Binder mutations against the Pseudomonas DUF1652 domain-containing protein

Target, the DUF1652 domain-containing protein: MMSSLELRQIIESGFLPTKCLCTISPDHLMTISLYRPEYGHPAFVANNLNARELNSARAISGLVQQVRQAFSRQEQITREQEQRRA

Starting minibinder: SEERIAAAAEKDKKLSPGERRRLRRLVSFIIDVHKELLAGETDPEMRAFLQFIIRLLERLRKQGLFNVALANLPPEIAKEFFKRDRAARAGQ

Modelled complex:
Amino acid sequence: MMSSLELRQIIESGFLPTKCLCTISPDHLMTISLYRPEYGHPAFVANNLNARELNSARAISGLVQQVRQAFSRQEQITREQEQRRA
Amino acid sequence: SEERIAAAAEKDKKLSPGERRRLRRLVSFIIDVHKELLAGETDPEMRAFLQFIIRLLERLRKQGLFNVALANLPPEIAKEFFKRDRAARAGQ
């Protein structure tokens, strides 16, 4: 059985090259924070993810892909908003 | 960092057979996660990076360097990979 520390390490490695901080609460709620080198704060935060079912490579890779897709969508929205203000 | 990798190598020298089996399973699981990510990845730069990680972890696992494998997952390794890749492309 994977420890919370091991699961966090696996999740963080799945986001490389993007720097990731993963935290898991005692009630198995996960927060994933993604960073860009240009910022001192997270560029994206995914809250309230369910860690209970992350017990297979497919489940973990699926979560990583979902979060990556959400991050990509947010970055596109932000880029479009900045273009409209220019 | 270099200190972190050196400390990991010292830990690998001291592993009991049971610890070795457990860490091999953990590293194998991490490899499987990255293979799943590779299967779903279409961006050529990301595919090359995932292949690099998988090959590195497989090599270290074969050498019994499990803690070294885990120590090589920090973002610093990713930064160095893409720095070299950009330099190689720019030199064309």

All structures and binding effects here are computed rather than measured, and may be mistaken.

Trial 1. With the starting binder as the parent sequence, what does V33->E + P75->V do? Prediction: The modelled interaction gets much weaker. In the parent, V33 rests against target A57 and I60, and P75 against target K19. The variant has no reliable pose. Burying a charge at position 33 is a plausible cause, though the mutations are not tested separately.

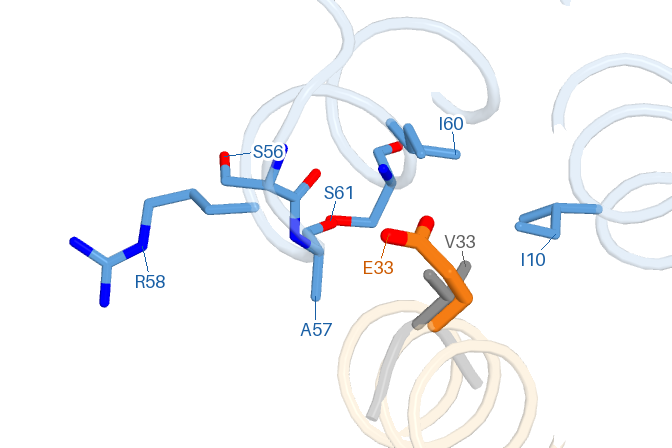
V33->E overlaid on the parent's pose near target A57 and I60, with the old side chain gray, the new one orange and target residues blue. Dashes in these pictures mark polar contacts in a single prediction; the text goes by what most predictions agree on, which may be fewer bonds.

Trial 2. What follows from V33->Y + H34->Y? Prediction: A much weaker modelled interaction. Y33 trades valine's contact with target A57 for wider packing and hydrogen bonds to the backbone of target I10 and G14. Y34, like histidine, hydrogen-bonds to target S13. These contacts do not explain the drop, although binder L37 and M46 lose target G14 and P17, respectively, which may indicate crowding.

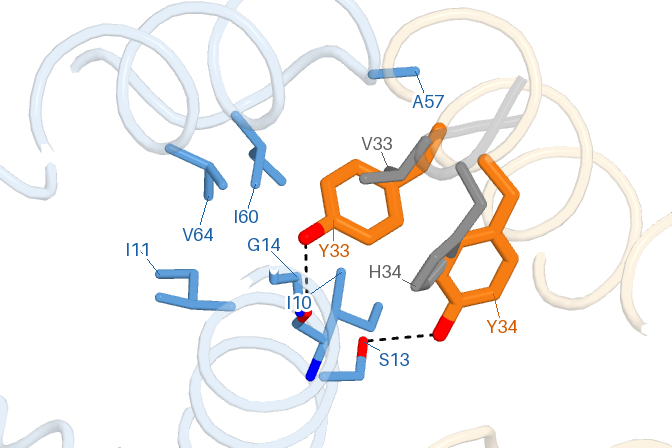
V33->Y + H34->Y beside target I10, S13, G14 and I60.

Trial 3. How does F49->I + F82->Y compare with the parent sequence? Prediction: The modelled interaction is about the same. I49 keeps target P17 but gives up target L16, and Y82 loses phenylalanine's contact with target P17. Neither phenylalanine seems essential. The parent is retained.

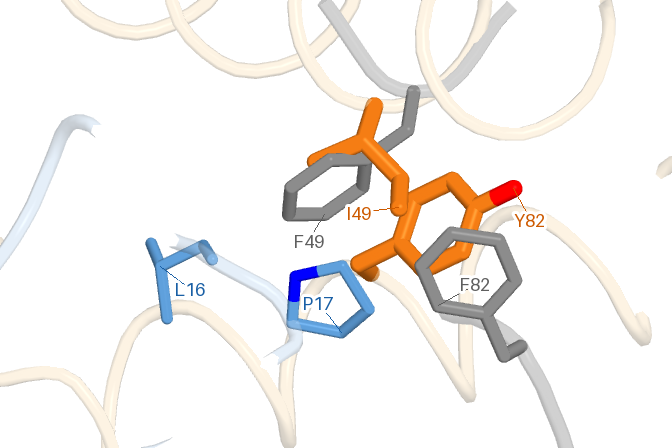
F49->I + F82->Y with target L16 and P17.

Trial 4. What is the effect of E36->D + L73->D? Prediction: Little changes in the strength of the modelled interaction. E36 lies against target A57, which the shorter aspartate only grazes, and D73 loses leucine's contact with target S13. Both contacts appear dispensable here, and the parent stays.

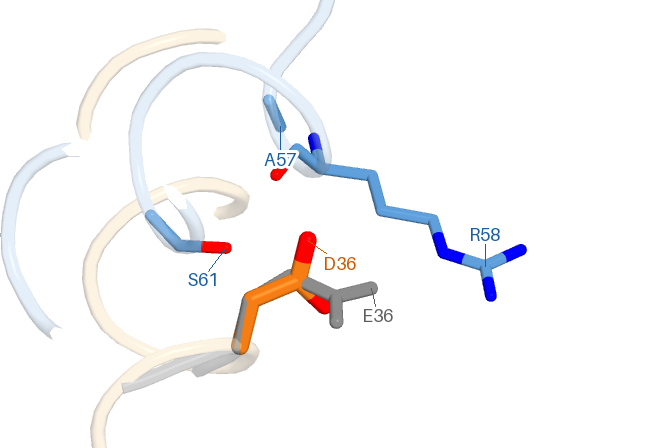
E36->D near target A57, R58 and S61.

Trial 5. How does the binder respond to L37->K + F82->L? Prediction: Its modelled interaction becomes far weaker. L37 sits among target G14, S61, V64 and Q65, while F82 meets target P17. No dependable complex emerges for the variant. Since trial 3 tolerates losing the F82 contact, suspicion falls on lysine's charge in a snug site.

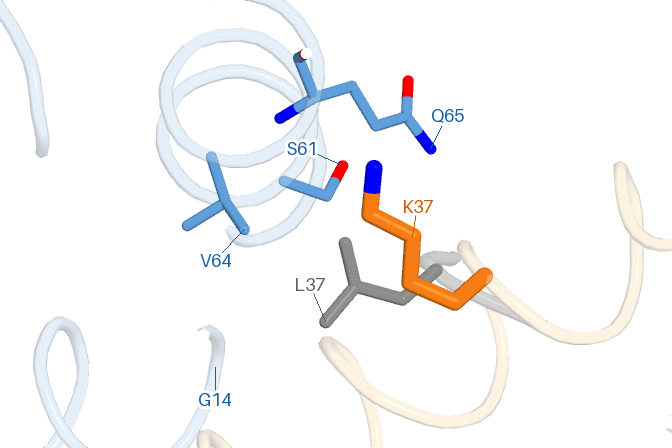
L37->K overlaid on the parent's pose, with target G14, S61, V64 and Q65.

Trial 6. What happens with I30->V + G40->Q? Prediction: The modelled interaction gets stronger. V30 keeps isoleucine's contact with target I10, and Q40 lays a side chain against target Q65, which glycine hardly reaches. That contact, or glutamine's greater preference for a helix, may contribute, but neither mutation is isolated. This variant becomes the parent sequence.

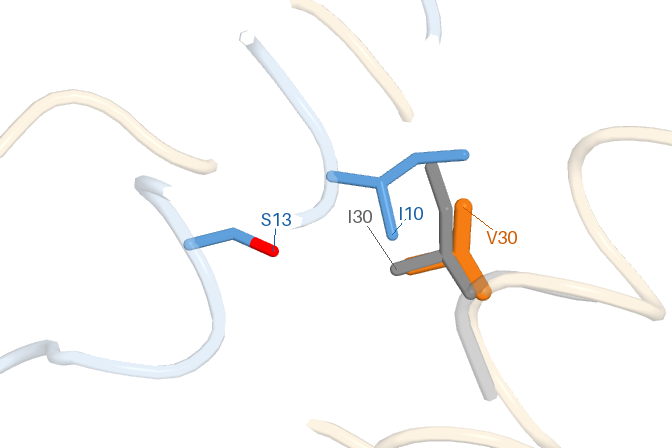
I30->V beside target I10 and S13.

Trial 7. What does L37->Q + F49->Y + F82->I do to this parent? Prediction: It greatly weakens the modelled interaction. Q37 hydrogen-bonds to the backbone of target G14 and still meets target S61, but loses leucine's packing with target V64 and Q65. Y49 keeps only target L16, and neither it nor I82 holds target P17. The new bond apparently cannot offset the combined losses.

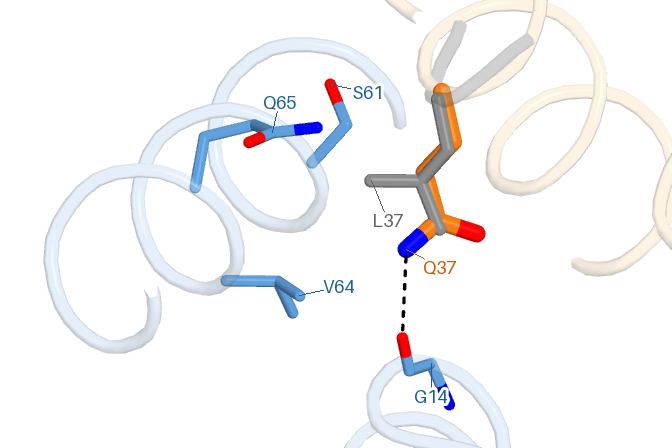
L37->Q among target G14, S61, V64 and Q65.

Trial 8. How does R22->V + L73->N fare? Prediction: The modelled interaction is much weaker. V22 cannot form arginine's salt bridge with target E6, and N73 loses leucine's contact with target S13. A similar loss at position 73 is tolerated in trial 4, so the salt bridge is the likelier cause.

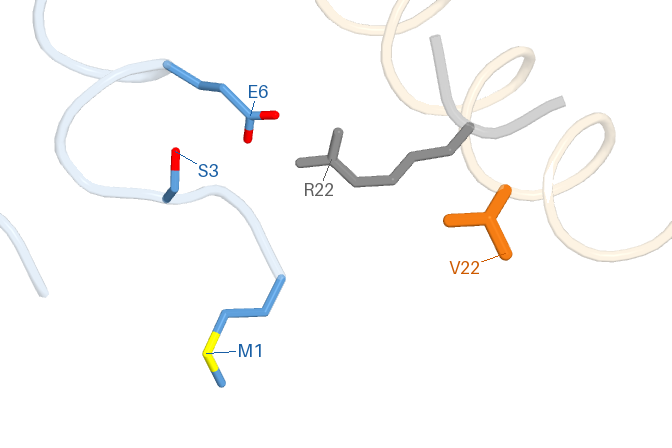
R22->V near target M1, S3 and E6.

Trial 9. What comes of V33->R + H34->N + L37->Y? Prediction: The modelled interaction weakens sharply. The parent's V33 and L37 cover the target helix from A57 to Q65, while binder H34 brushes target S13 and G14. The variant cannot be placed with confidence. A long charged side chain and a bulky ring may be too much for this close-fitting patch.

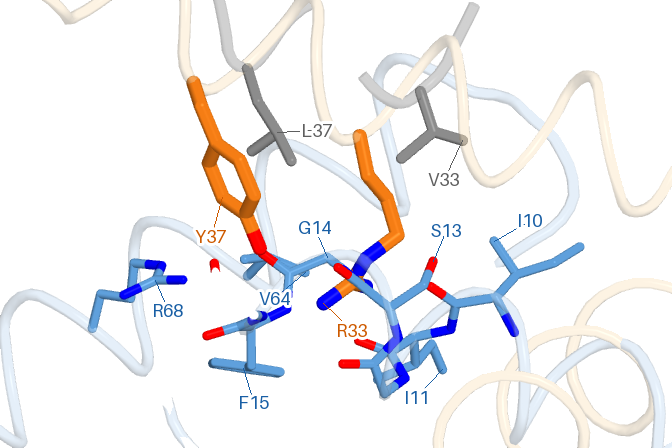
V33->R + L37->Y overlaid on the parent's pose, near target I10, G14 and V64.

Trial 10. What is the result of L37->F + A78->S + K79->L? Prediction: The modelled interaction gets weaker. F37 occupies leucine's site, gaining target I60 and losing target Q65. A78 nestles against target L16 and P17, whereas S78 only skims the former, and L79 newly reaches target L16. Binder F29 also loses target I10, so the new contacts may come at the expense of the existing fit.

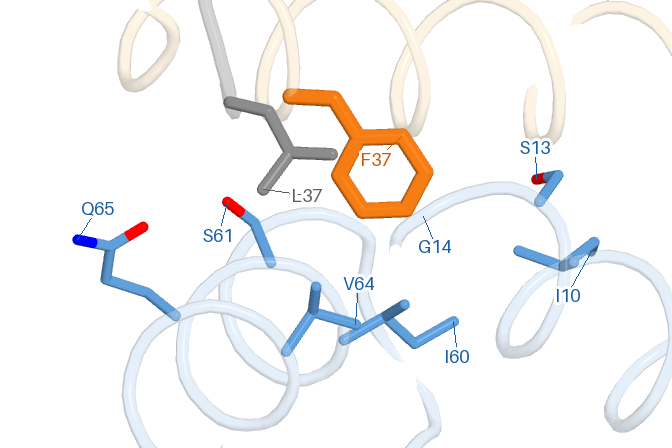
L37->F with target G14, I60, S61 and V64.

Trial 11. How does V33->L + L37->W compare? Prediction: The modelled interaction comes out far weaker. V33 meets target A57 and I60, and L37 fits beside target G14 and V64, but enlarging both leaves no trustworthy pose. Tryptophan's bulk is the more obvious suspect, though this pair cannot settle the matter.

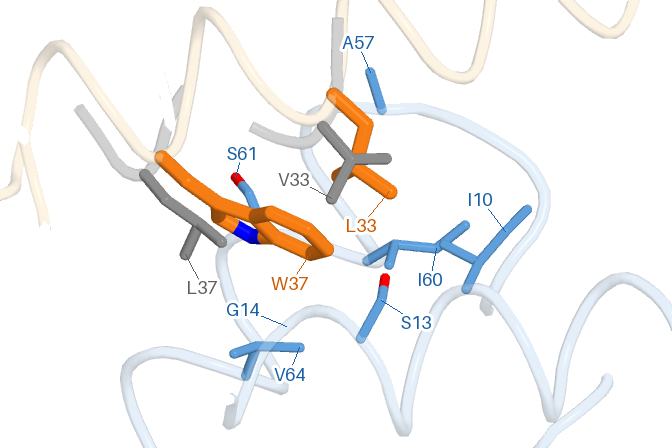
V33->L + L37->W near target G14, A57, I60 and V64.

Trial 12. What does R22->Y + Q40->F do? Prediction: The modelled interaction holds roughly steady. Y22 replaces the salt bridge to target E6 with a hydrogen bond and packing, and F40 leans on target Q65 as glutamine does. This suggests that engaging target E6 need not take a positive charge. Neither mutation is carried forward.

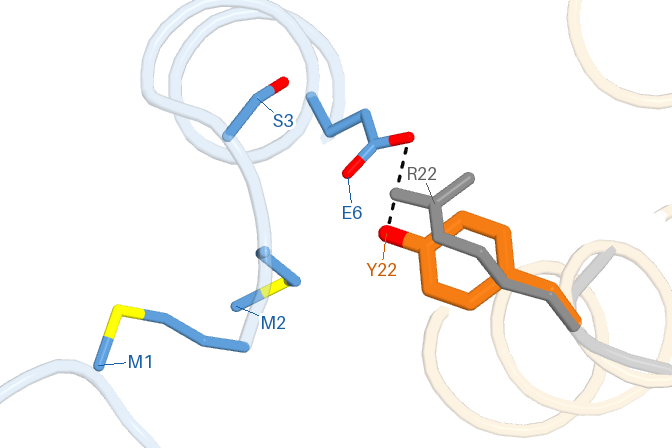
R22->Y beside target M2, S3 and E6.

Trial 13. What follows from R22->K + F29->Y + V33->T? Prediction: A large weakening of the modelled interaction. K22 preserves the salt bridge to target E6. However, F29 spans target M2, I10, S56, A57 and I60, and Y29 keeps only the first. T33 leaves target A57 and I60 for target S61, and the binder shifts. The added hydroxyls probably suit this largely nonpolar surface poorly.

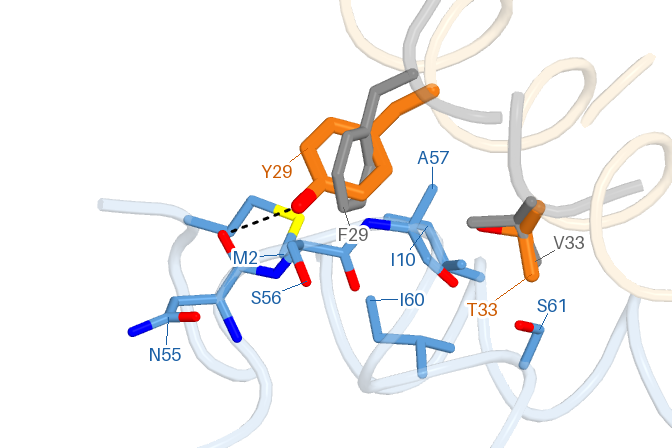
F29->Y + V33->T with target M2, I10, A57, I60 and S61.

Trial 14. How does the binder respond to L26->Y + F29->M + H34->V? Prediction: Its modelled interaction gets much weaker. In the parent, L26 touches target M2 and E6 beside the broad F29 patch, and H34 lightly meets target S13 and G14. The variant has no reliable pose to inspect, so blaming the lost phenylalanine ring is only an inference.

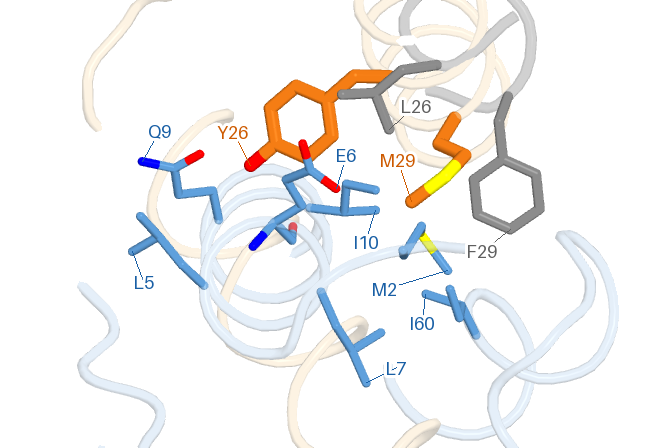
L26->Y + F29->M overlaid on the parent's pose, near target M2, E6, I10 and I60.

Trial 15. What happens with V30->I + V33->L? Prediction: The modelled interaction grows stronger. I30, the starting residue, stays on target I10. L33 gives up target A57, keeps target I60 and adds target I10 and S61, while binder L26 also reaches target I10. Slightly larger aliphatic side chains seem to fill the space between the target's helices better, which also points to tryptophan as the trouble in trial 11. This variant becomes the parent sequence.

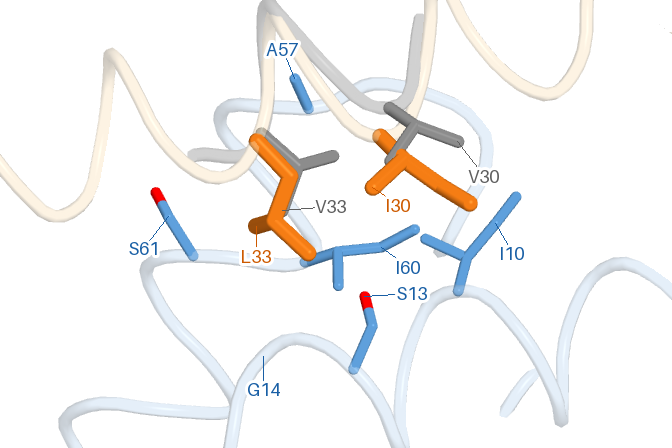
V30->I + V33->L beside target I10, A57, I60 and S61.

Trial 16. What is the effect of L33->G + F82->A? Prediction: The modelled interaction turns far weaker. Glycine removes the side chain bridging target I10, I60 and S61, alanine removes the ring on target P17, and no convincing complex remains. Given trial 3, a cavity or loosened helix at position 33 is the likelier explanation.

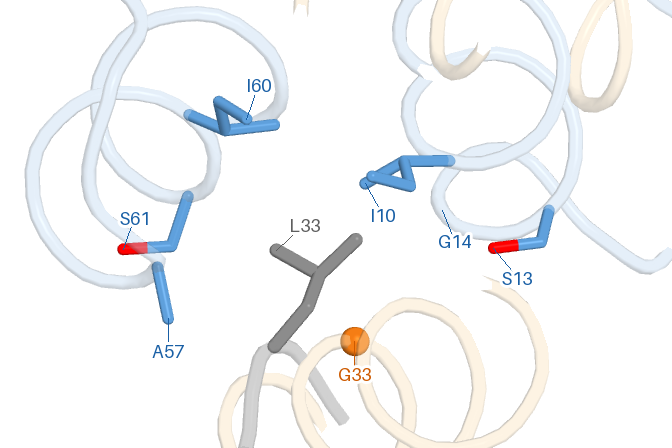
L33->G overlaid on the parent's pose, with target I10, I60 and S61.

Trial 17. How does L37->F + L73->A fare? Prediction: The modelled interaction weakens greatly. L37 contacts target G14, S61 and V64, and L73 now lies against target L16, but the variant's placement is uncertain. Every variant with a ring at position 37 loses ground, which suggests limited room, although each carries other mutations.

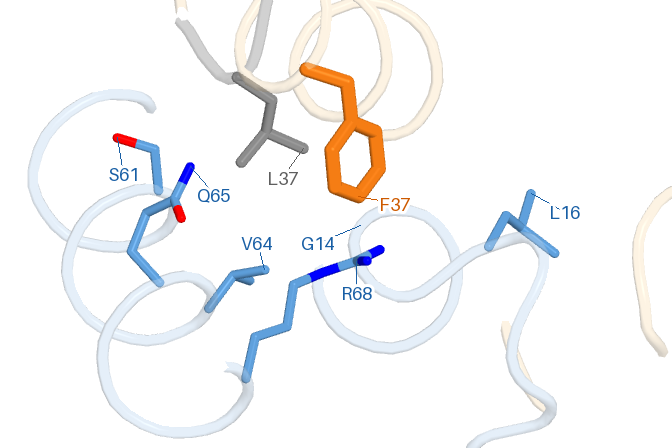
L37->F overlaid on the parent's pose, near target G14, S61 and V64.

Trial 18. What comes of L37->N + L50->Y + L56->M? Prediction: The modelled interaction gets stronger. N37 exchanges leucine's packing for hydrogen bonds to the backbone of target G14 and to target S61, which it also bonds through its own backbone. Neither L50 nor L56 has a steady target contact; Y50 just grazes target L16 and R68, and M56 still has none. Asparagine, shorter than the glutamine of trial 7, may match these polar groups better, though its effect is not isolated. All three mutations are kept.

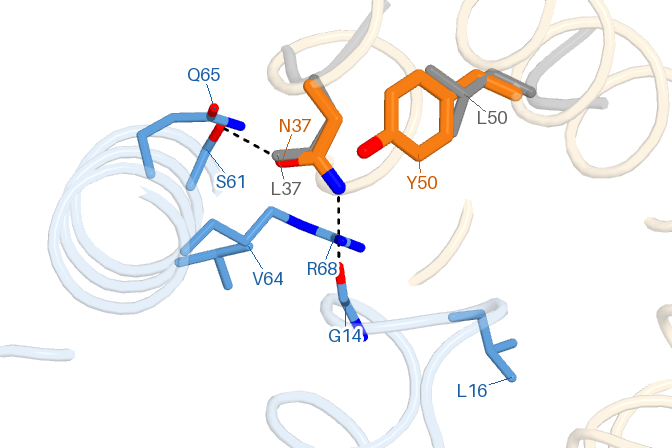
L37->N + L50->Y with target G14, L16, S61 and R68.

The best design overall comes from trial 18, with a modelled interaction far stronger than the starting binder's. It carries V33->L + L37->N + G40->Q + L50->Y + L56->M.

Final sequence: SEERIAAAAEKDKKLSPGERRRLRRLVSFIIDLHKENLAQETDPEMRAFYQFIIRMLERLRKQGLFNVALANLPPEIAKEFFKRDRAARAGQ

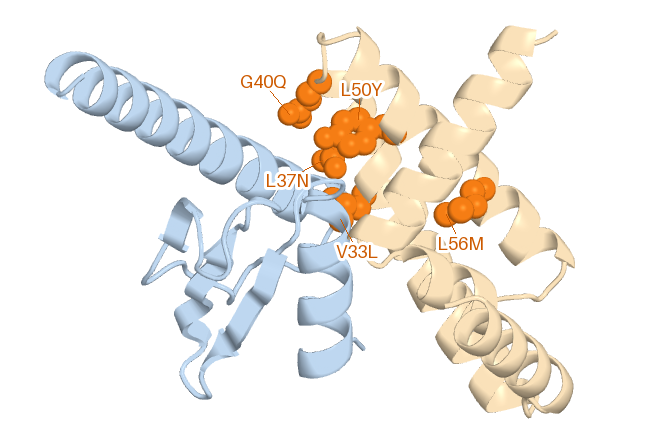
The whole final complex, with the target pale blue, the binder pale orange and side chains that differ from the start as orange spheres.

The predictions favor an interface carried by the binder's second helix. Its core is nonpolar: L26, F29, I30 and L33 gather around target I10, with F29 and L33 also reaching target I60. At one end, position 22 should engage target E6, as arginine or tyrosine does. At the other, H34 hydrogen-bonds to target S13, and position 37 suits a compact side chain, either leucine or, in the best design, asparagine bonded to target G14 and S61. Glutamine and phenylalanine both appear acceptable at position 40. Binder M46, F49, L73, P75 and K79 cover the target loop at L16, P17 and K19, where some substitutions are tolerated.

Because the mutations come in groups, the cautions are inferences. The predictions disfavor charge or aromatic bulk at binder positions 33 and 37, glycine or threonine at 33, glutamine at 37, replacing F29, and leaving target E6 without a polar partner.